Biochemist: The target is an IDEAL domain-containing protein from Paenibacillus, possibly just one domain of it: MHRRQWLAAYEKLVLLSDEYSRRIATCKEIIEVVIGGVYRSQVNWHQETLSEIIAAILDIQYSLELKLRLIEAEKAFLARLIDRNSDNH

The starting binder is a nanobody, numbered sequentially along its chain: QVQLVESGGGLVQAGGSLRLSCGASGTVGDILIMGWYRQASGKQRELVASISSGGSTEYADSVKGRFTISRDNAKNTVYLQMNSLKPEDTAVYYCKAIVLPRRKLNDYWGQGTQVTVSS

Predicted complex (target, then binder):
Amino acid sequence: MHRRQWLAAYEKLVLLSDEYSRRIATCKEIIEVVIGGVYRSQVNWHQETLSEIIAAILDIQYSLELKLRLIEAEKAFLARLIDRNSDNH
Amino acid sequence: QVQLVESGGGLVQAGGSLRLSCGASGTVGDILIMGWYRQASGKQRELVASISSGGSTEYADSVKGRFTISRDNAKNTVYLQMNSLKPEDTAVYYCKAIVLPRRKLNDYWGQGTQVTVSS
């Protein structure tokens, strides 16, 4: 009964990829907010601290993007398995 | 090591138009936001318009509806279309960019271009 198991796994991965996409979008939105604020303000930002904050958010974002790539690869693999067994019906 | 080069300034009559360009060159890295400040004689430098890498724009209230900022990411260039110019728009216009090469945030300014609007 492999097709039902593959479908269930695929559906879990879709939900997981949606979650990771939202987390990535949050990182991107926070960067936009911070940079817009820094652009408007010409004084009193400690540049090294700002760089460290932005770099930390980017580290989180890149880690999530790597994980999402793995999730998308597994989804594609399962989709091929599901399609092969669908064609044999 | 980013250089910003402004062009397009000059003398124009009130009601006229000008288009400013600012190109970024050098080790530009990821440009996060670019835009324009201006400084009239004897006044503080003020934000005119900005555009982020994500496409978000901001305008000073005094220029909304008359000025439009846009960019060409392939050329690392930002444009400011200035319509319905007024004598109050007379200033030196400075391009400003924030970039993040190798995880270090840096501000860069151009040398400025004069815009003079005659009555």

Where do they meet?

Structural biologist: On a mostly helical surface. The target's Tyr39 lies against the binder's CDR1, framework, Ser50, Lys96 and Ile98, with the target's Ile35 nearby. CDR2 meets the target's Glu32 and Arg40, while CDR3 reaches a helical stretch from Leu50 to Asp59. All structures and binding outcomes here are computed predictions, not measurements. Each variant is compared with the template, meaning the best design so far.

Biochemist: Start with I98L and R103K in CDR3. Ile98 rests against the target's Val38 and Tyr39, while Arg103 touches its Ala55 and forms a salt bridge with its Asp59. Is this variant predicted to bind worse than the template?

Structural biologist: Yes, far worse, and no reliable pose emerges. Leucine branches differently from isoleucine, and lysine lacks arginine's broad hydrogen-bonding group. Either difference could matter, even with charge and hydrophobicity preserved.

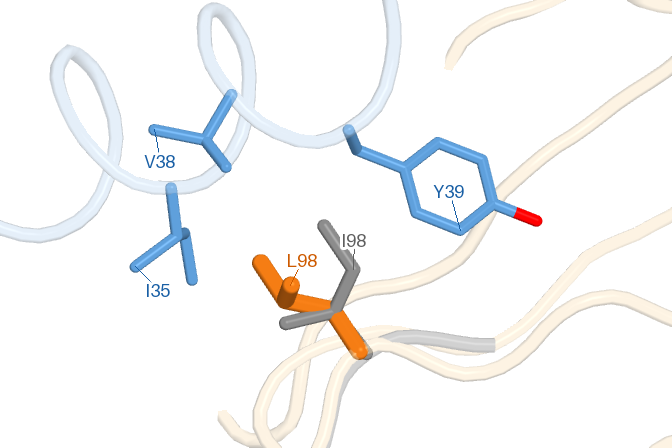
I98L near the target's Ile35, Val38 and Tyr39, with the old side chain gray, the new one orange and target residues blue. Only one of the repeated predictions is pictured each time, with dashes for its possible hydrogen bonds; the text goes by what most predictions agree on, which may be fewer bonds.

Biochemist: Take G54K and S56F in CDR2. Gly54 hydrogen-bonds through its backbone to the target's Glu32, which Ser56 only grazes. Does the modelled binder attach better?

Structural biologist: No, much less well, and its placement becomes uncertain. Lysine might seem suited to a glutamate, but two large side chains may crowd or reshape this loop.

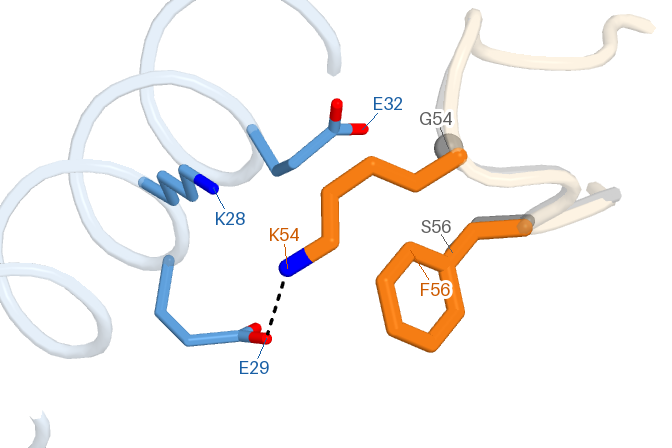
G54K and S56F with the target's Lys28, Glu29 and Glu32.

Biochemist: In CDR1, Gly35 makes a backbone hydrogen bond to the target's Tyr39. Might G35W be expected to bind more poorly?

Structural biologist: Yes, far poorer binding is expected, with no convincing arrangement of the complex. Having no side chain probably lets glycine leave room for Tyr39, room that tryptophan would fill.

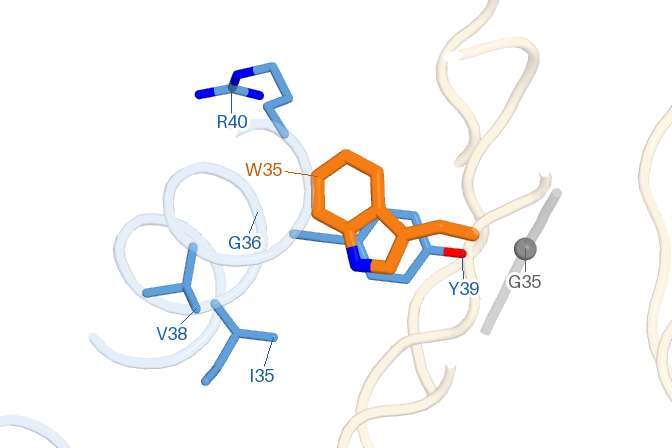
G35W laid onto the template's pose, with the target's Ile35, Gly36, Val38, Tyr39 and Arg40.

Biochemist: The binder's Glu58, in CDR2, lies against the target's Arg40 and forms a salt bridge with it. How does E58D change predicted affinity?

Structural biologist: It probably raises it. Asp58 keeps the salt bridge, though not the packing. The binder's Leu47 now contacts Arg40, and its Ser56 hydrogen-bonds to the target's Glu32. The shorter acid may let the surfaces settle together better. This becomes the template.

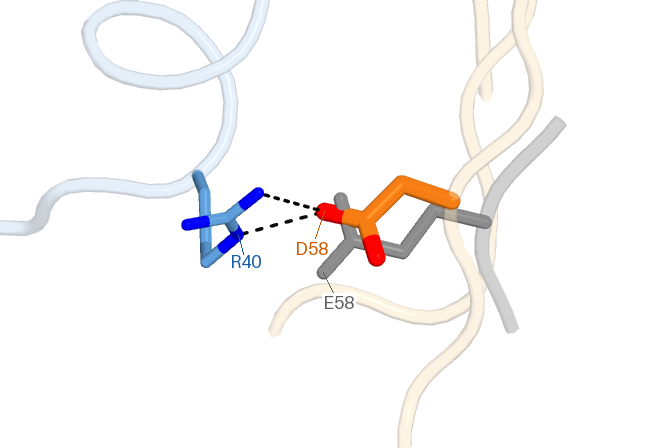
E58D beside the target's Arg40.

Biochemist: Also in CDR2, consider S52T with Y59F. Ser52 hydrogen-bonds to the target's Glu32, and Tyr59 has no consistent contact. Is this a stronger or weaker candidate?

Structural biologist: Stronger, the prediction suggests. Thr52 retains the hydrogen bond and also packs against Glu32, plausibly through its added methyl group. The backbone of Phe59 gains a hydrogen bond to the target's Arg40. Either replacement could be responsible, and both enter the template.

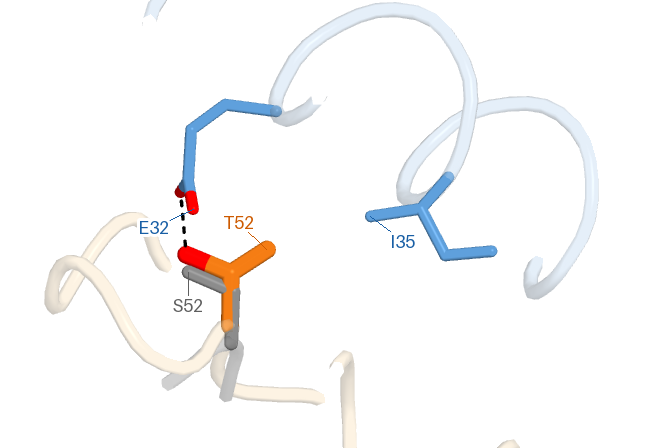
S52T with the target's Glu32 and Ile35.

Biochemist: Leu105 in CDR3 sits against the target's Leu50 and Ser51, with a backbone hydrogen bond to Ser51. Is L105T worse at binding in the model?

Structural biologist: Yes, much worse. Thr105 keeps the backbone bond, adds another hydrogen bond to Ser51 and touches the target's Ile54, but it loses Leu50. The polar gain apparently cannot replace leucine's hydrophobic fit.

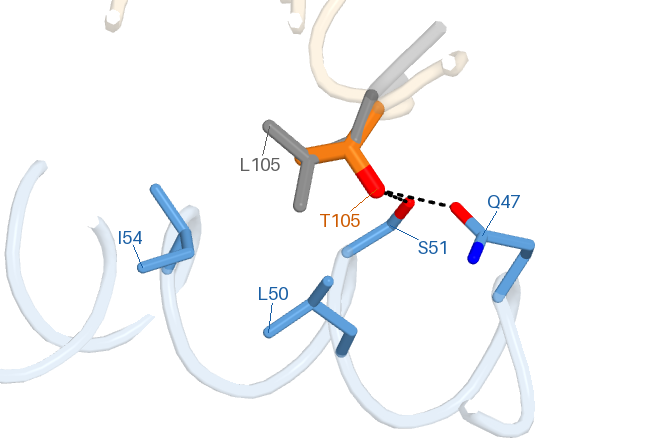
L105T among the target's Gln47, Leu50, Ser51 and Ile54.

Biochemist: And with L105S replacing that same leucine against Leu50 and Ser51, is attachment predicted to improve?

Structural biologist: No, it falls sharply, and the binder finds no dependable position. Serine offers even less nonpolar surface than threonine, consistent with this patch needing hydrophobic cover.

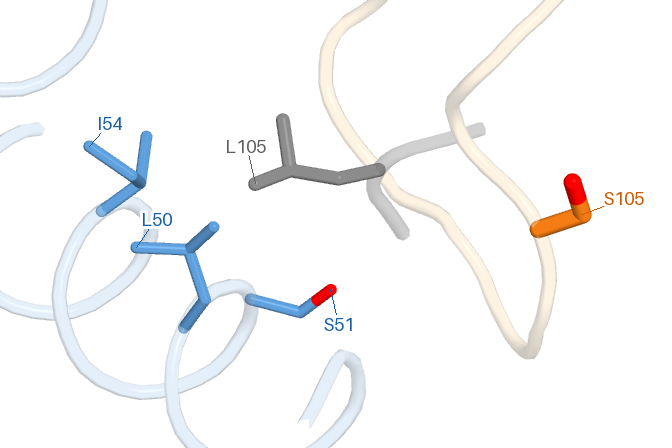
L105S laid onto the template's pose, with the target's Leu50, Ser51 and Ile54.

Biochemist: The template's Asp58 pairs with the target's Arg40. Should we expect poorer binding from D58G?

Structural biologist: Yes, the expected loss is large. Gly58 makes no lasting contact, and neighbouring Phe59 loses its backbone bond to Arg40. The salt bridge may help hold the arginine where that backbone can reach it.

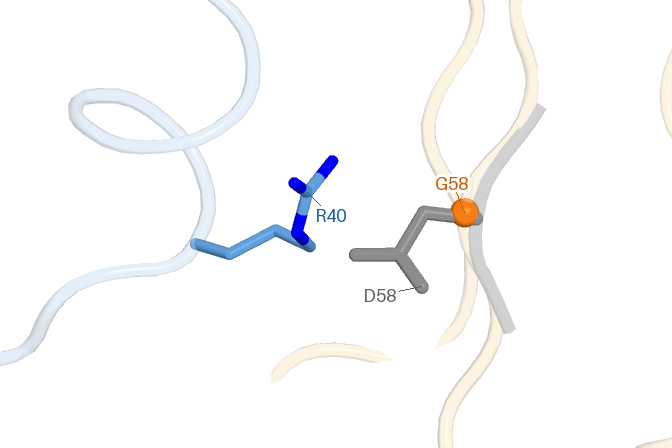
D58G beside the target's Arg40.

Biochemist: Now I33V with R103V. Ile33 in CDR1 contacts the target's Ile35 and Tyr39. Arg103 pairs with the target's Asp59, and in this template both touches Ala55 and hydrogen-bonds to its backbone. What happens to computed affinity?

Structural biologist: It probably drops steeply, and no trustworthy pose remains. Valine shortens the hydrophobic side chain at 33 and cannot make a salt bridge at 103. Their effects cannot be separated here.

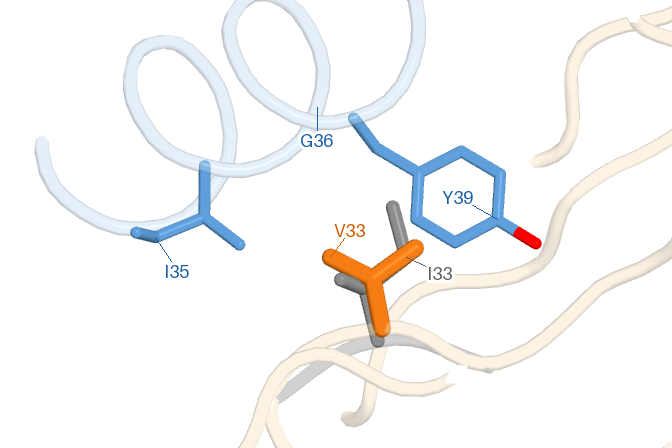
I33V with the target's Ile35, Gly36 and Tyr39.

Biochemist: What about I33F with L100K? Ile33 lies against the target's Ile35 and Tyr39, and Leu100 in CDR3 against its Ile54. A stronger or weaker candidate?

Structural biologist: Far weaker, by prediction, with the binding arrangement unresolved. Phenylalanine may be too bulky beside Tyr39, or lysine's charge may be poorly suited to Ile54, or both.

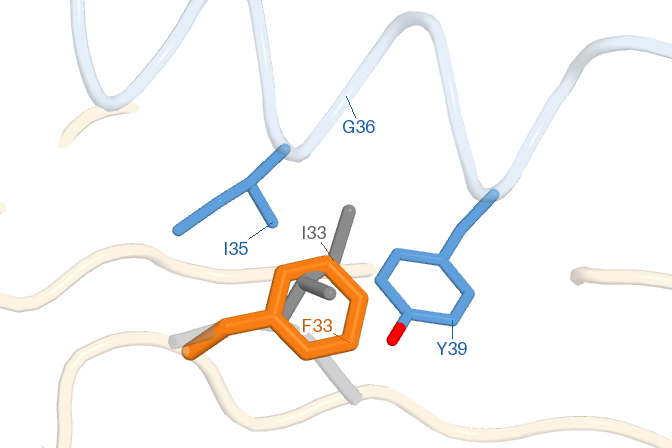
I33F with the target's Ile35, Gly36 and Tyr39.

Biochemist: G35L and R103P replace the glycine whose backbone binds the target's Tyr39 and the arginine that meets its Ala55 and Asp59. Is predicted binding worse?

Structural biologist: Yes, by a wide margin, and the model cannot place the binder with confidence. Leucine could crowd Tyr39, as proposed for tryptophan. Proline removes the charge and restricts the CDR3 backbone, so it is equally suspect.

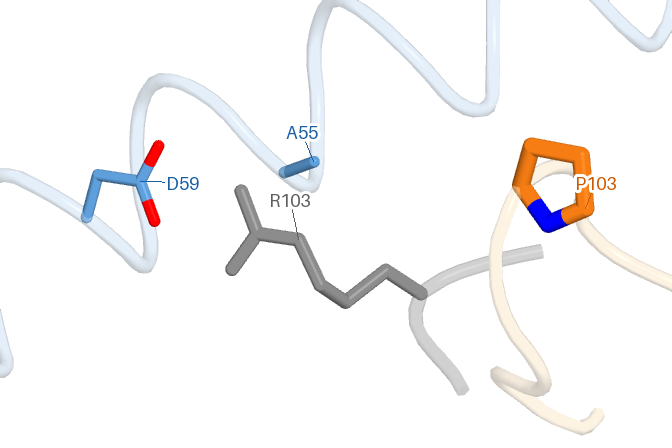
R103P laid onto the template's pose, with the target's Ala55 and Asp59.

Biochemist: The binder's Thr52 both hydrogen-bonds to and packs against the target's Glu32. Does T52N attach better in the prediction?

Structural biologist: No, far less well. Asn52 still touches Glu32 but loses the hydrogen bond, and the binder's Gly54 loses its backbone bond too. A new contact between the binder's Leu105 and the target's Ile35 does not compensate. A short hydroxyl side chain seems to suit this glutamate better than a longer amide.

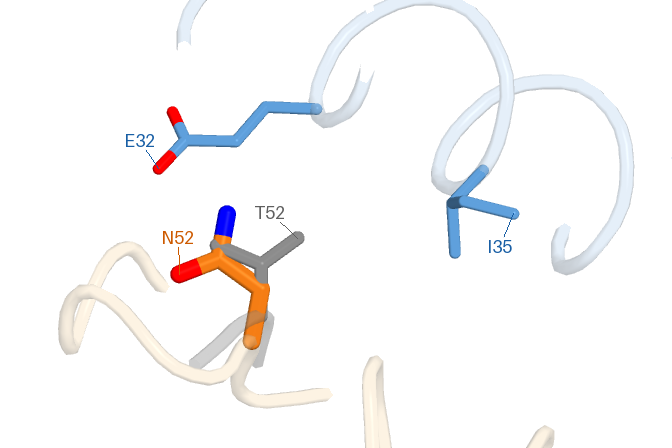
T52N with the target's Glu32 and Ile35.

Biochemist: T52I with R103G changes that threonine at the target's Glu32 and the arginine at its Ala55 and Asp59. Might binding be poorer?

Structural biologist: Yes, much poorer binding is predicted, without a credible pose. Isoleucine has threonine's branching but no hydroxyl, and glycine cannot form a salt bridge. Losing either polar interaction might be enough.

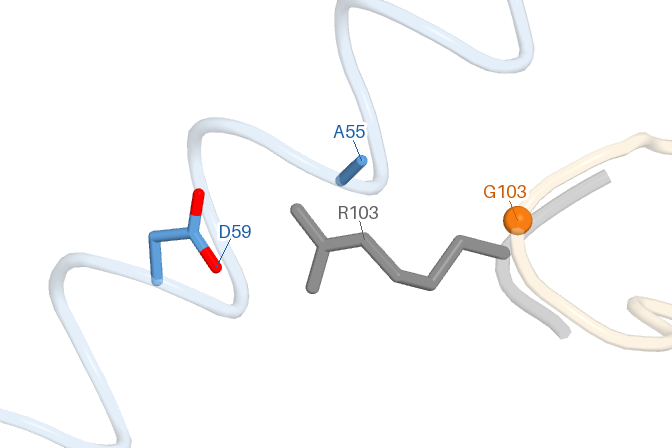
R103G with the target's Ala55 and Asp59.

Biochemist: Return to the binder's Asp58 and its salt bridge to the target's Arg40. How does D58Y affect modelled affinity?

Structural biologist: It probably lowers it greatly. Tyr58 lies against Arg40 but cannot pair with its charge. Backbone hydrogen bonds also disappear, from the binder's Phe59 to Arg40 and from its Trp36 to the target's Tyr39. Together with the glycine result, this suggests that the negative charge matters more than filling the space.

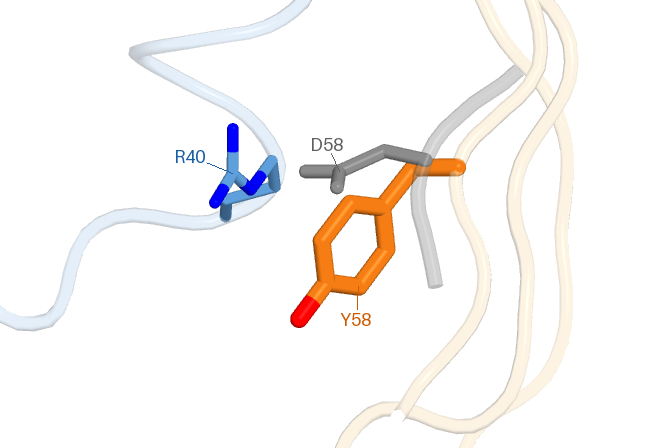
D58Y beside the target's Arg40.

Biochemist: G54D with D58N alters the glycine whose backbone binds the target's Glu32 and the aspartate paired with its Arg40. Stronger or weaker?

Structural biologist: Much weaker, it seems from the model, which settles on no clear pose. The binder's Asp54 could repel Glu32, while Asn58 keeps aspartate's approximate shape without its charge. Neither can be blamed alone.

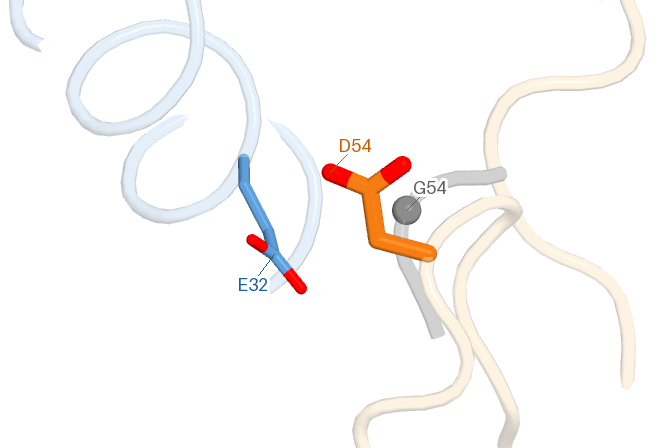
G54D beside the target's Glu32.

Biochemist: In CDR3, take P101Y with K104T. Pro101 has no regular contact with the target, and Lys104 just brushes its Ser51. Is this variant predicted to be worse?

Structural biologist: No, it is predicted to be better. Tyr101 still makes no steady contact, and Thr104 only skims Ser51, so the contacts do not explain the gain. An effect on loop shape is possible, from either replacement. Both are carried into the template.

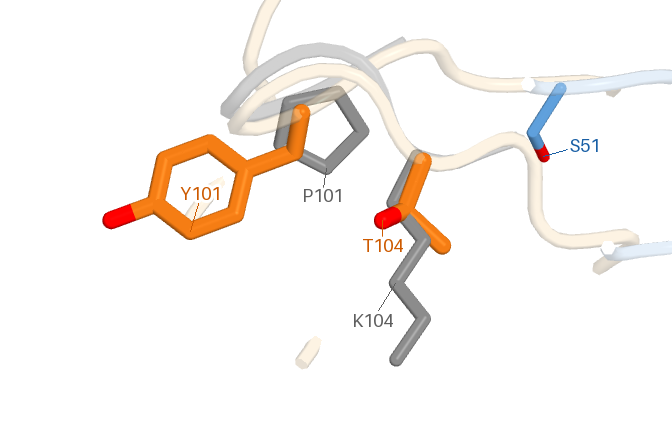
K104T and P101Y with the target's Ser51.

Biochemist: Leu105 now rests against the target's Leu50, Ser51 and Ile54, and keeps its backbone bond to Ser51. Is L105Y expected to attach better?

Structural biologist: No, far less well. Tyr105 retains Leu50, Ser51 and the backbone bond, and reaches the target's Val38 and Gln47. It loses Ile54, which the binder's Leu32 now touches. The broader contact may reflect a ring too large to sit as leucine does. With threonine and serine also faring badly, both size and hydrophobicity appear to matter.

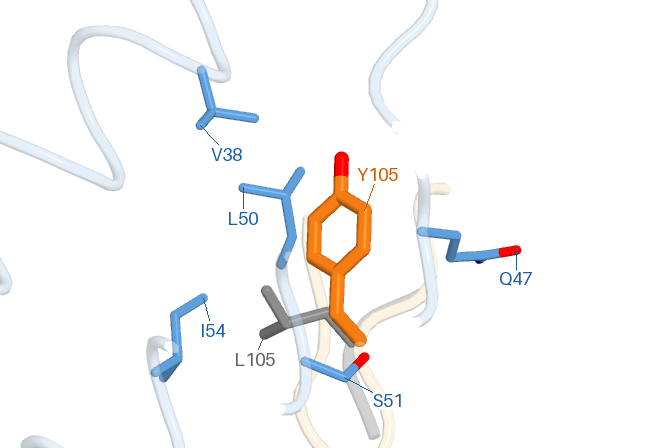
L105Y among the target's Val38, Gln47, Leu50, Ser51 and Ile54.

Biochemist: Which design comes out best overall?

Structural biologist: The one carrying S52T, E58D, Y59F, P101Y and K104T. It is predicted to bind far better than the starting nanobody, although confidence in its interface is only moderate.

Its sequence is: QVQLVESGGGLVQAGGSLRLSCGASGTVGDILIMGWYRQASGKQRELVASITSGGSTDFADSVKGRFTISRDNAKNTVYLQMNSLKPEDTAVYYCKAIVLYRRTLNDYWGQGTQVTVSS

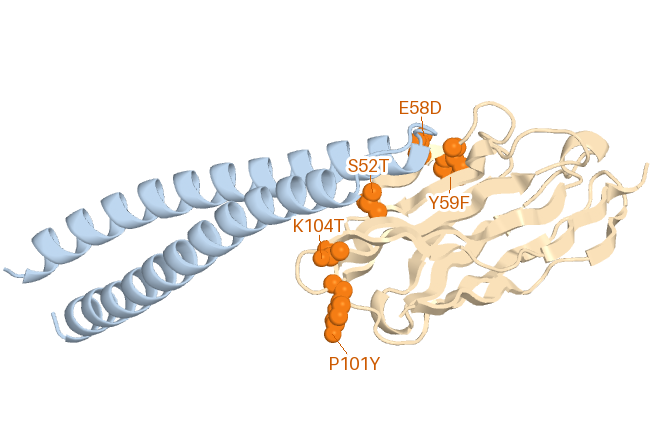
The final complex, with the target pale blue, the binder pale orange and side chains that differ from the start shown as orange spheres.

Biochemist: So what does this target want from a binder?

Structural biologist: The predictions favor a close fit around its Tyr39 and Ile35. The binder's Ile33 and Ile98 contact both, while its Gly35, Trp36, Tyr37 and Lys96 hydrogen-bond with Tyr39. Keeping glycine at binder position 35 looks safest.

In CDR2, they favor a short acid, Asp58, opposite the target's Arg40. For the target's Glu32, they favor a small hydroxyl side chain at 52, threonine in the best design, supported by Ser56 and the backbone of Gly54.

In CDR3, they favor a medium-sized aliphatic residue, Leu105, against the target's Leu50, Ser51 and Ile54. Arg103 opposite the target's Asp59 also looks worth keeping, though the evidence is less direct: like Ile33, Gly54, Ile98 and Leu100, it changes only in paired replacements.

On the binder, the predictions argue against bulk at 35, asparagine at 52, losing the charge at 58, and small polar residues or tyrosine at 105. The gains come from modest adjustments in CDR2 and from CDR3 positions that hardly meet the target.